The binder covers a mostly helical surface of a DUF3368 domain-containing protein from Fibrobacter, where a strip of hydrophobic side chains is bordered by glutamates and arginines. The binder itself is an 82-residue miniprotein. All structures and binding outcomes described here come from computer models of the complex, not from measurements.

Target sequence: MIVVSDTTPIISLLKMNRLQLLHSLFGRVCIPFAVFEELTGNPNYQDEVSILRGSDFIQVEEVANAGDVQVIKNDGLDIGESEAIVLAKQLSADVLLMDEAKGRQVASRYGLQIMGTVGILLQAFKDGLLSYHEIIDCVFSLRRNHRRISENLLMDLMKEIERIESSR

Starting binder: MKKKKKKKKKKKVKKIFQEVSAKLEKIYKESRKVKNEKELKKILKKLDKLEEEYKNSERGDFIYLKVQFMKMIIIDYFEDNQ

Folding the sequences together gives this model.
């Protein structure tokens, strides 16, 4: 499985002390240089960066096609999102981890399969990596650090958890 | 014999979930009419009472999760409309 990530899913998981979920779910996750620089260049992320540097399952990869990056940037995406999409195409990634709505829309136009941070948590719950209380704690943490999860997303999360538990 | 007991237990749990969902739907609709923090606190207390009512029921942990997510929905809506 080949997985590429944008910045937001990684920092979200770091802030809830759950970066290890990426290893458990996907084995390895690739990030472009722009995402790595965004994470390591922010002084507010010193503790998070320390954990990131110690995580050998996060691989930094070079984007080969700068022209493609520029085309995507012209759609109004930042450099990290643009490089993540191009890298995902370059590697024929099975999934791209991305939260921001415009970025997800653009990635979909390139035929990419997309998963957000909430999707990661739900898959971890489905796989038995998170208990009921742990997924609640993760959602509370995400809410504190990203302000809000939309009402529709919370309703969908609640319905999906109910569906999983009904099949057990 | 075990299949019959498991099937009867699933029907009981399904009925409990239907009861909880109906009560949550009523509280959700009421929350849309909340105009101030005092009214918000009353709605959140209704959710606390619902959680307490079902804490010892079959799958009370799942009902707790539903209550917590409903609280998030209601609080966020109130804050967005202030």

Binder helix 3 lays L65, F69, M72 and I73 along the strip, which includes target I136, V139, F140, L154 and M158. From helix 1, binder Y28 and R32 reach target E151. Each variant is made from the running best, initially this starting design, and compared with it.

## Positions 59 and 69

R59->Y/F69->N is predicted to bind far more weakly. Binder R59 had a hydrogen bond to target Y132 and a salt bridge to E165, while F69 rested against target I136, V139, L157 and M158. The variant cannot be placed reliably, so its contacts are unknown. Losing a charge pair and putting a small amide on a greasy surface could both be costly.

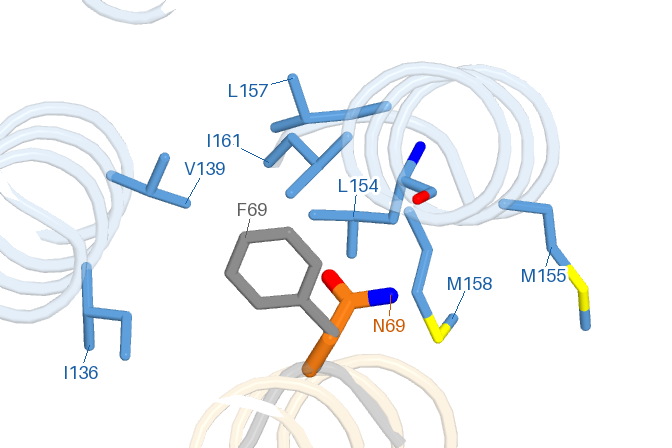
F69->N overlaid on the earlier pose, with the old side chain gray, the new one orange, and target residues including I136, V139 and M158 blue. Throughout, dashed lines are the polar contacts of just the one model drawn; the text goes by what most predictions agree on, which may be fewer bonds.

## Positions 28 and 66

Y28->R/K66->V is strongly disfavored by the calculation. Binder R28 forms a salt bridge with target E151 in place of tyrosine's hydrogen bond, but loses the contact with M155. V66 still touches target M158, yet cannot pair with E162 as lysine did. Either mutation could be responsible, and neither is kept.

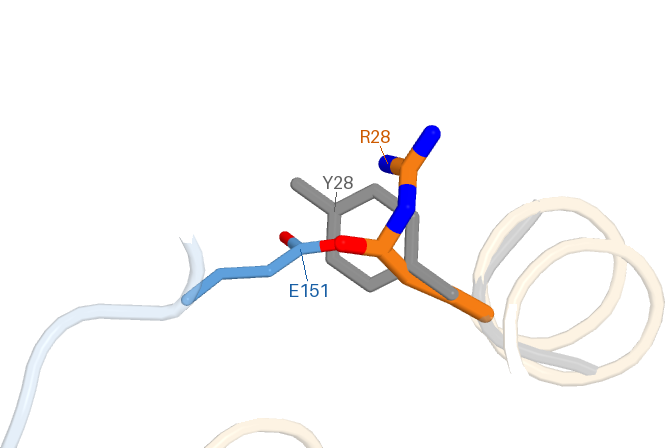
Y28->R beside target E151, with the old binder overlaid on the new pose.

## Positions 62 and 68

F62->R/Q68->E brings a large predicted gain. Binder F62 lay against target Y132, I161 and E162. Arginine retains Y132, reaches E165, and adds a salt bridge to E162 and a hydrogen bond to S166. Meanwhile E68 only grazes target F140, and binder Y64 and R59 give up some contacts.

A long, positive side chain suits this acidic edge, making R62 the likelier contributor, though the mutations are not tested separately. Both enter the running best.

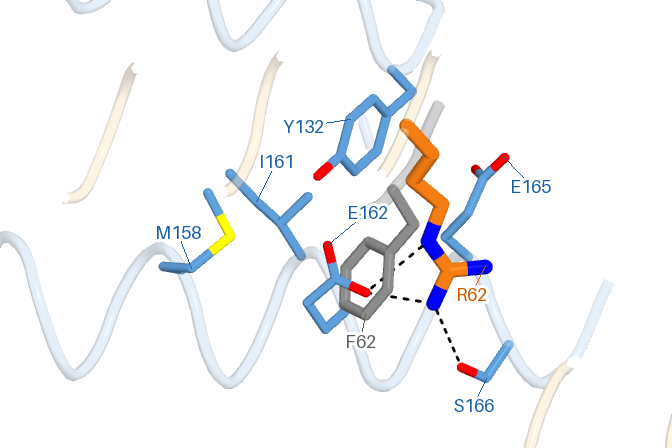
F62->R among target Y132, E162, E165 and S166.

## Leucine at 69

With F69->L, predicted binding is sharply reduced. Leucine keeps target I136 and M158 and picks up F140, but loses V139 and L154. Binder R62 also loses its hydrogen bond to target S166. Hydrophobicity alone seems insufficient here: the site probably needs the reach of an aromatic ring. F69 stays.

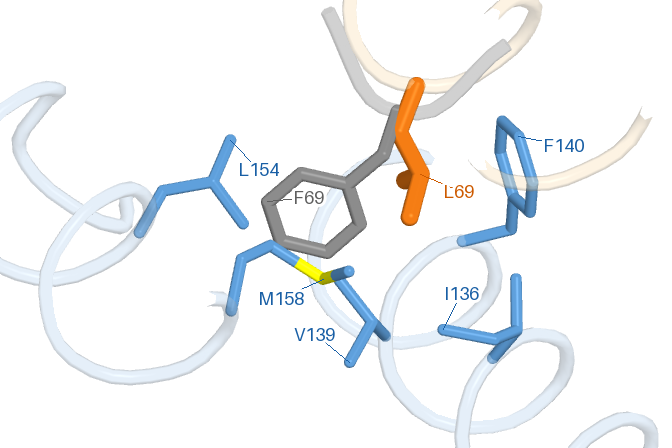
F69->L with target I136, V139, F140, L154 and M158.

## Histidine at 77

Y77->H has a positive predicted effect and joins the running best. Both side chains, on helix 3, merely brush target E151, so direct contacts do not explain the gain. Neighboring binder D76 picks up a salt bridge with target R148, which may or may not contribute.

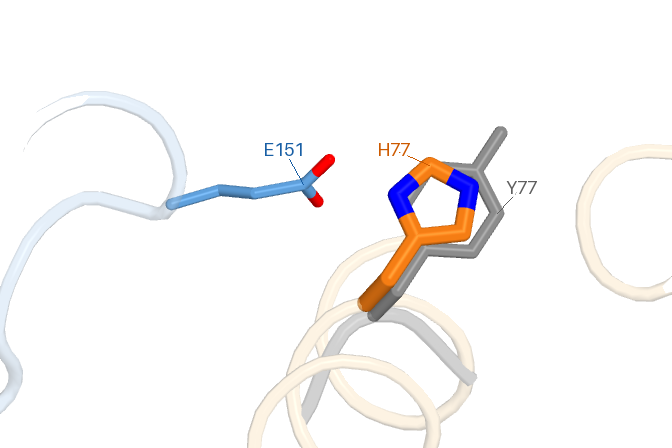
Y77->H near target E151.

## Positions 28, 65 and 80

Y28->L/L65->M/D80->S gives a predicted loss. Binder M65 covers the same target residues as leucine did: Y132, H133 and I136. The visible damage lies elsewhere. L28 loses target E151 and hardly reaches M155, while S80 and nearby D76 both let go of target R148. The cost cannot be assigned to one mutation, and all three are dropped.

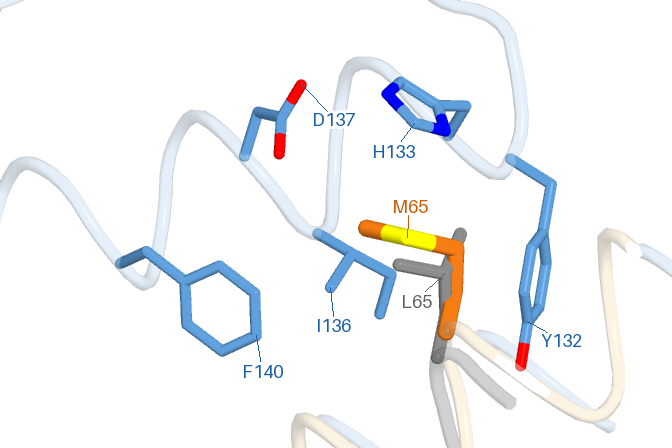
L65->M facing target Y132, H133 and I136.

## Positions 10 and 28

For K10->Q/Y28->N, the predicted effect is strongly negative. Binder K10, on helix 1, only skimmed target S166, S167 and R168, and Q10 finds no stable partner. N28 gives up tyrosine's hydrogen bond and packing with target E151 and scarcely meets M155. The missing ring is a plausible cause, though the lost charge at 10 may also count. The running best stands.

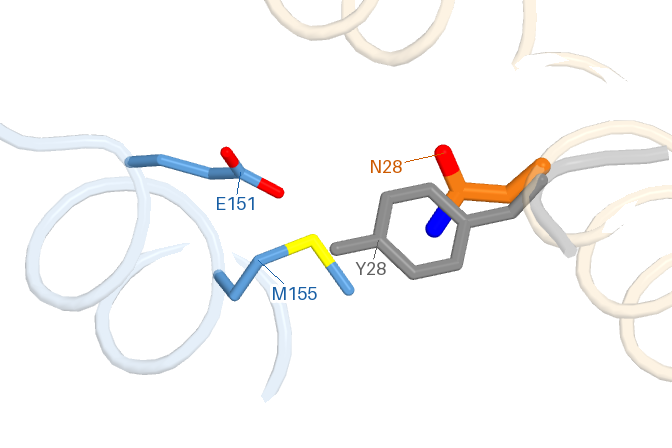
Y28->N with target E151 and M155.

## Valine at 73

I73->V leaves predicted binding essentially unchanged. Though one carbon smaller, valine still reaches target E151, L154 and M155 from helix 3, which probably explains the tolerance. Binder Y28 and D76 lose some packing at no evident cost. I73 is retained.

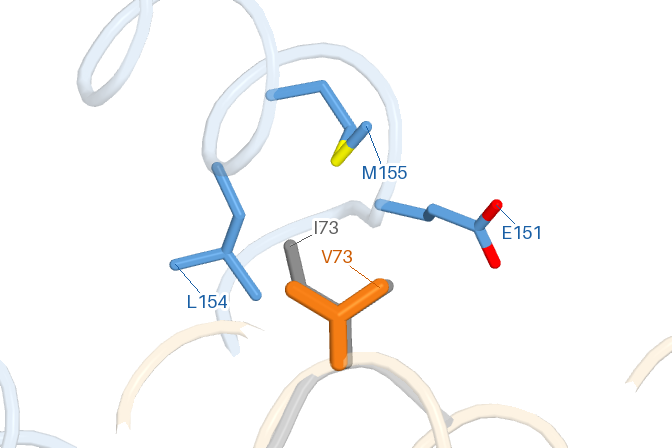
I73->V against target E151, L154 and M155.

## Glutamine at 80

D80->Q is neither favored nor disfavored by the calculation. Near the end of helix 3, binder D80's salt bridge with target R148 dwindles to a glancing contact, and D76 loses R148 too. These charge pairs appear dispensable, perhaps because water competes for them. That also casts doubt on R148 as the explanation for the H77 and S80 variants. D80 stays.

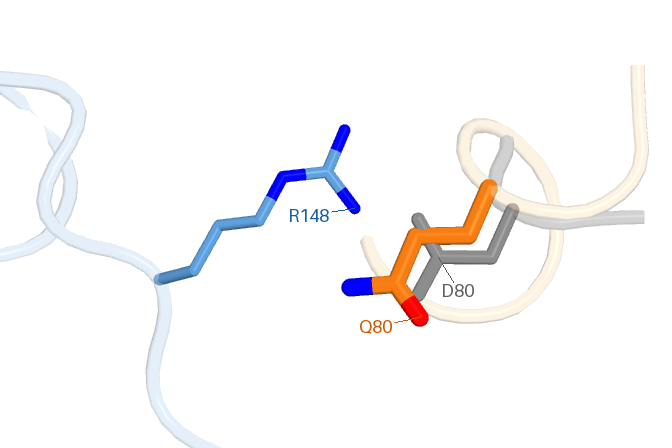
D80->Q next to target R148.

## Positions 17, 69 and 79

F17->M/F69->Y/E79->I is predicted to bind more tightly. Binder Y69 preserves the ring's contacts with target I136, V139, L154 and M158 and adds a hydrogen bond to the backbone of L154. On helix 1, M17 is as marginal a neighbor of target E162 as F17 was, while I79, on helix 3, gives up a salt bridge to target R148. Elsewhere, binder K10 gains a hydrogen bond to the backbone of target S167, and Y28 slips off target M155.

A ring that fills the site and satisfies its own hydroxyl is an attractive explanation, but this variant does not isolate it. All three mutations are carried forward.

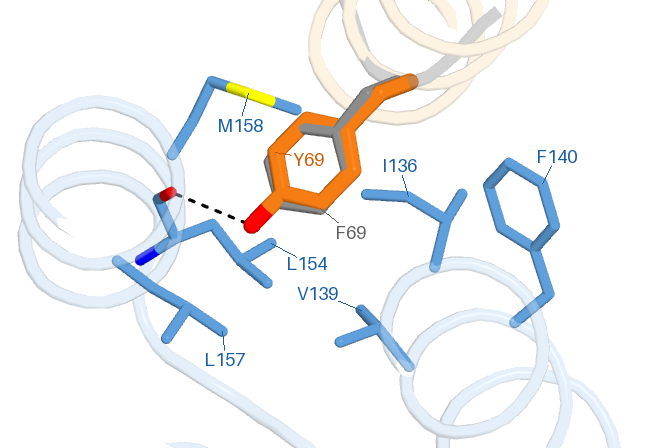
F69->Y among target I136, V139, L154 and M158.

## Asparagine at 62

R62->N produces a large predicted loss. Binder R62 engaged target Y132, E162, E165 and S166, and without it the model settles on no dependable binding mode. Short, neutral asparagine presumably cannot span that patch or complement its charge. As a single mutation, this shows directly that the prediction depends on position 62. Arginine stays.

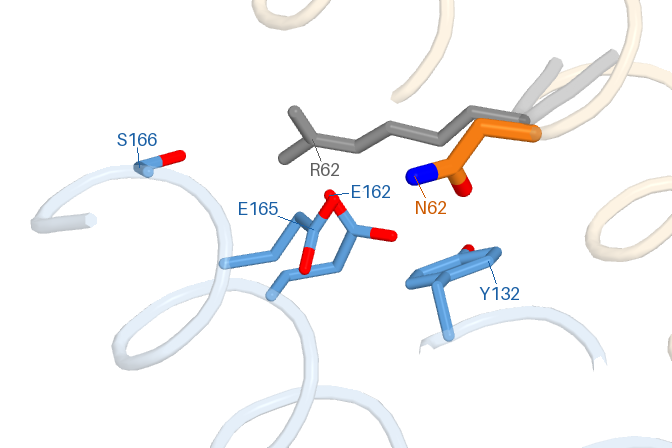
R62->N overlaid on the earlier pose, with target Y132, E162, E165 and S166.

## Positions 62, 65 and 66

The calculation heavily disfavors R62->K/L65->H/K66->Y. Besides arginine's network, the mutations put at risk binder L65's contacts with target Y132, H133 and I136, and K66's with target M158 and E162. The new complex is too uncertain to read. Lysine has fewer hydrogen-bond donors than arginine, histidine is more polar than leucine, and tyrosine removes a positive charge near a glutamate. Any of these might matter, and none is kept.

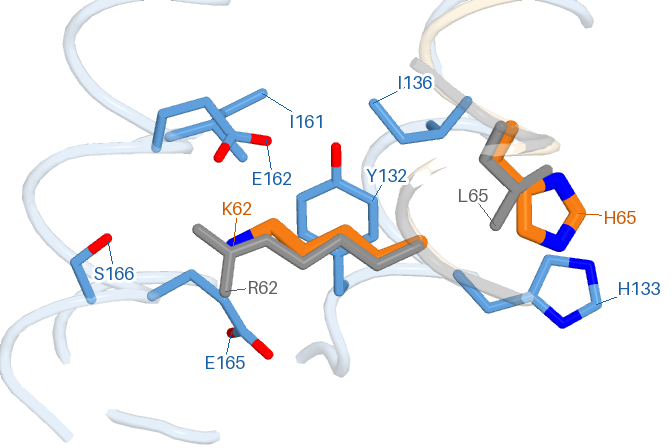
R62->K/L65->H overlaid on the earlier pose, with target Y132, H133, I136 and E162.

## Glutamate at 80

D80->E makes no appreciable difference to predicted binding. The longer acid keeps its charge but has no lasting contact with the target, so the salt bridge to R148 disappears, while binder Y28 regains target M155. This fits the glutamine result, and the running best keeps D80.

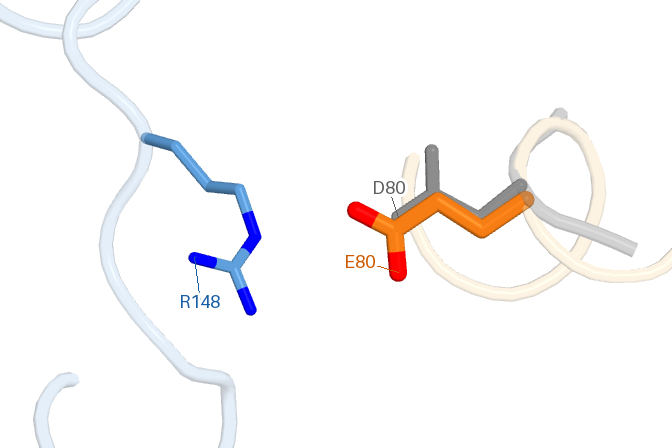
D80->E near target R148.

## Positions 62 and 69

R62->F/Y69->F, which restores two starting residues, is predicted to bind much more weakly. Both rings retain the packing of the side chains they replace. Gone are R62's links to target E162 and S166, Y69's hydrogen bond to target L154, and binder K10's hold on target S167. Polar interactions therefore seem to matter on top of packing, although each position's share is unresolved. The variant is set aside.

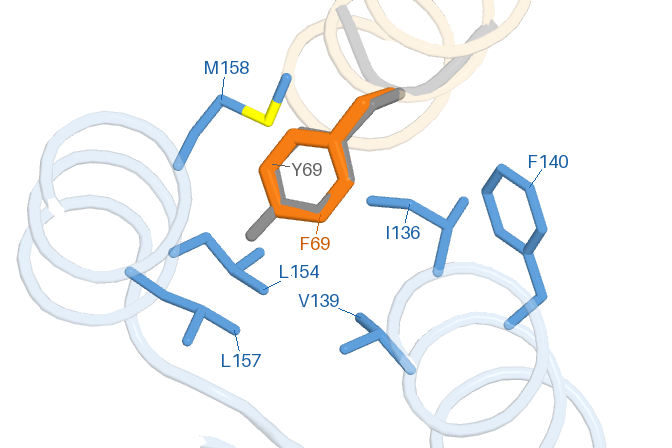
Y69->F among target I136, V139, L154 and M158.

## Phenylalanine at 28

After Y28->F, predicted binding is about the same. Without the hydroxyl, binder F28 loses the hydrogen bond to target E151 and makes only faint contact with it, so that bond seems expendable. Arginine, leucine and asparagine here all appeared in disfavored variants, hinting that the ring matters, but each came with other mutations. Y28 remains.

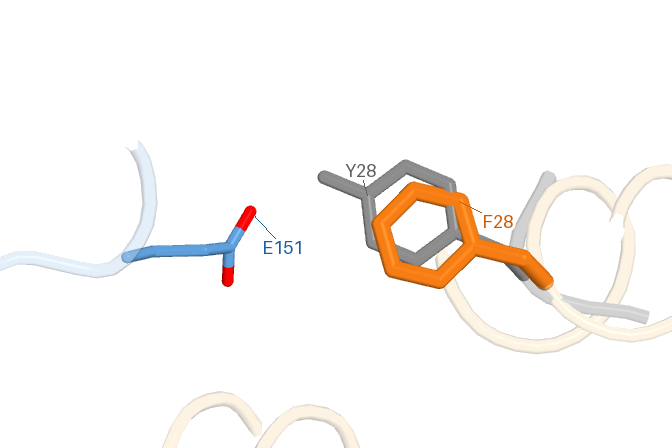
Y28->F beside target E151.

## The resulting binder

The best design overall carries F17->M/F62->R/Q68->E/F69->Y/Y77->H/E79->I and is predicted to bind far more tightly than the start.

Final binder: MKKKKKKKKKKKVKKIMQEVSAKLEKIYKESRKVKNEKELKKILKKLDKLEEEYKNSERGDRIYLKVEYMKMIIIDHFIDNQ

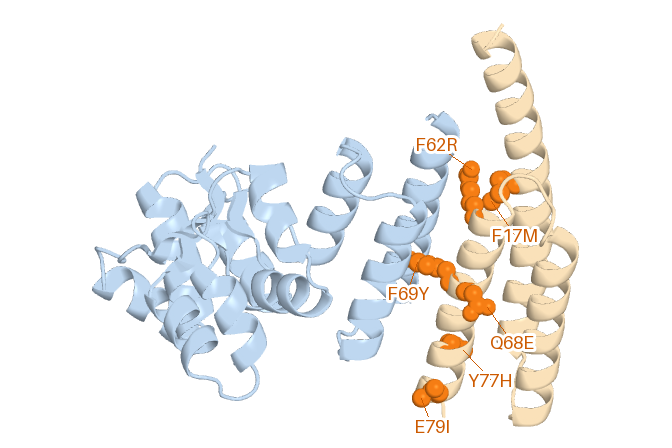
The final complex, with the target pale blue, the binder pale orange, and side chains that differ from the start as orange spheres.

## What this target wants

The predictions favor a helix that covers the hydrophobic strip with binder L65, Y69, M72 and I73. Position 69 does best with an aromatic ring spanning target I136, V139, L154 and M158, and tyrosine offers a backbone hydrogen bond as well. At 62 they favor arginine, which can lie against target Y132 while reaching E162 and S166. An aromatic residue at 28, near target E151, is a more tentative preference.

There is room for valine at 73, and the salt bridges to target R148 appear optional. The changes to avoid, by these calculations, are shrinking the ring at 69 and replacing the arginine at 62 with a neutral side chain.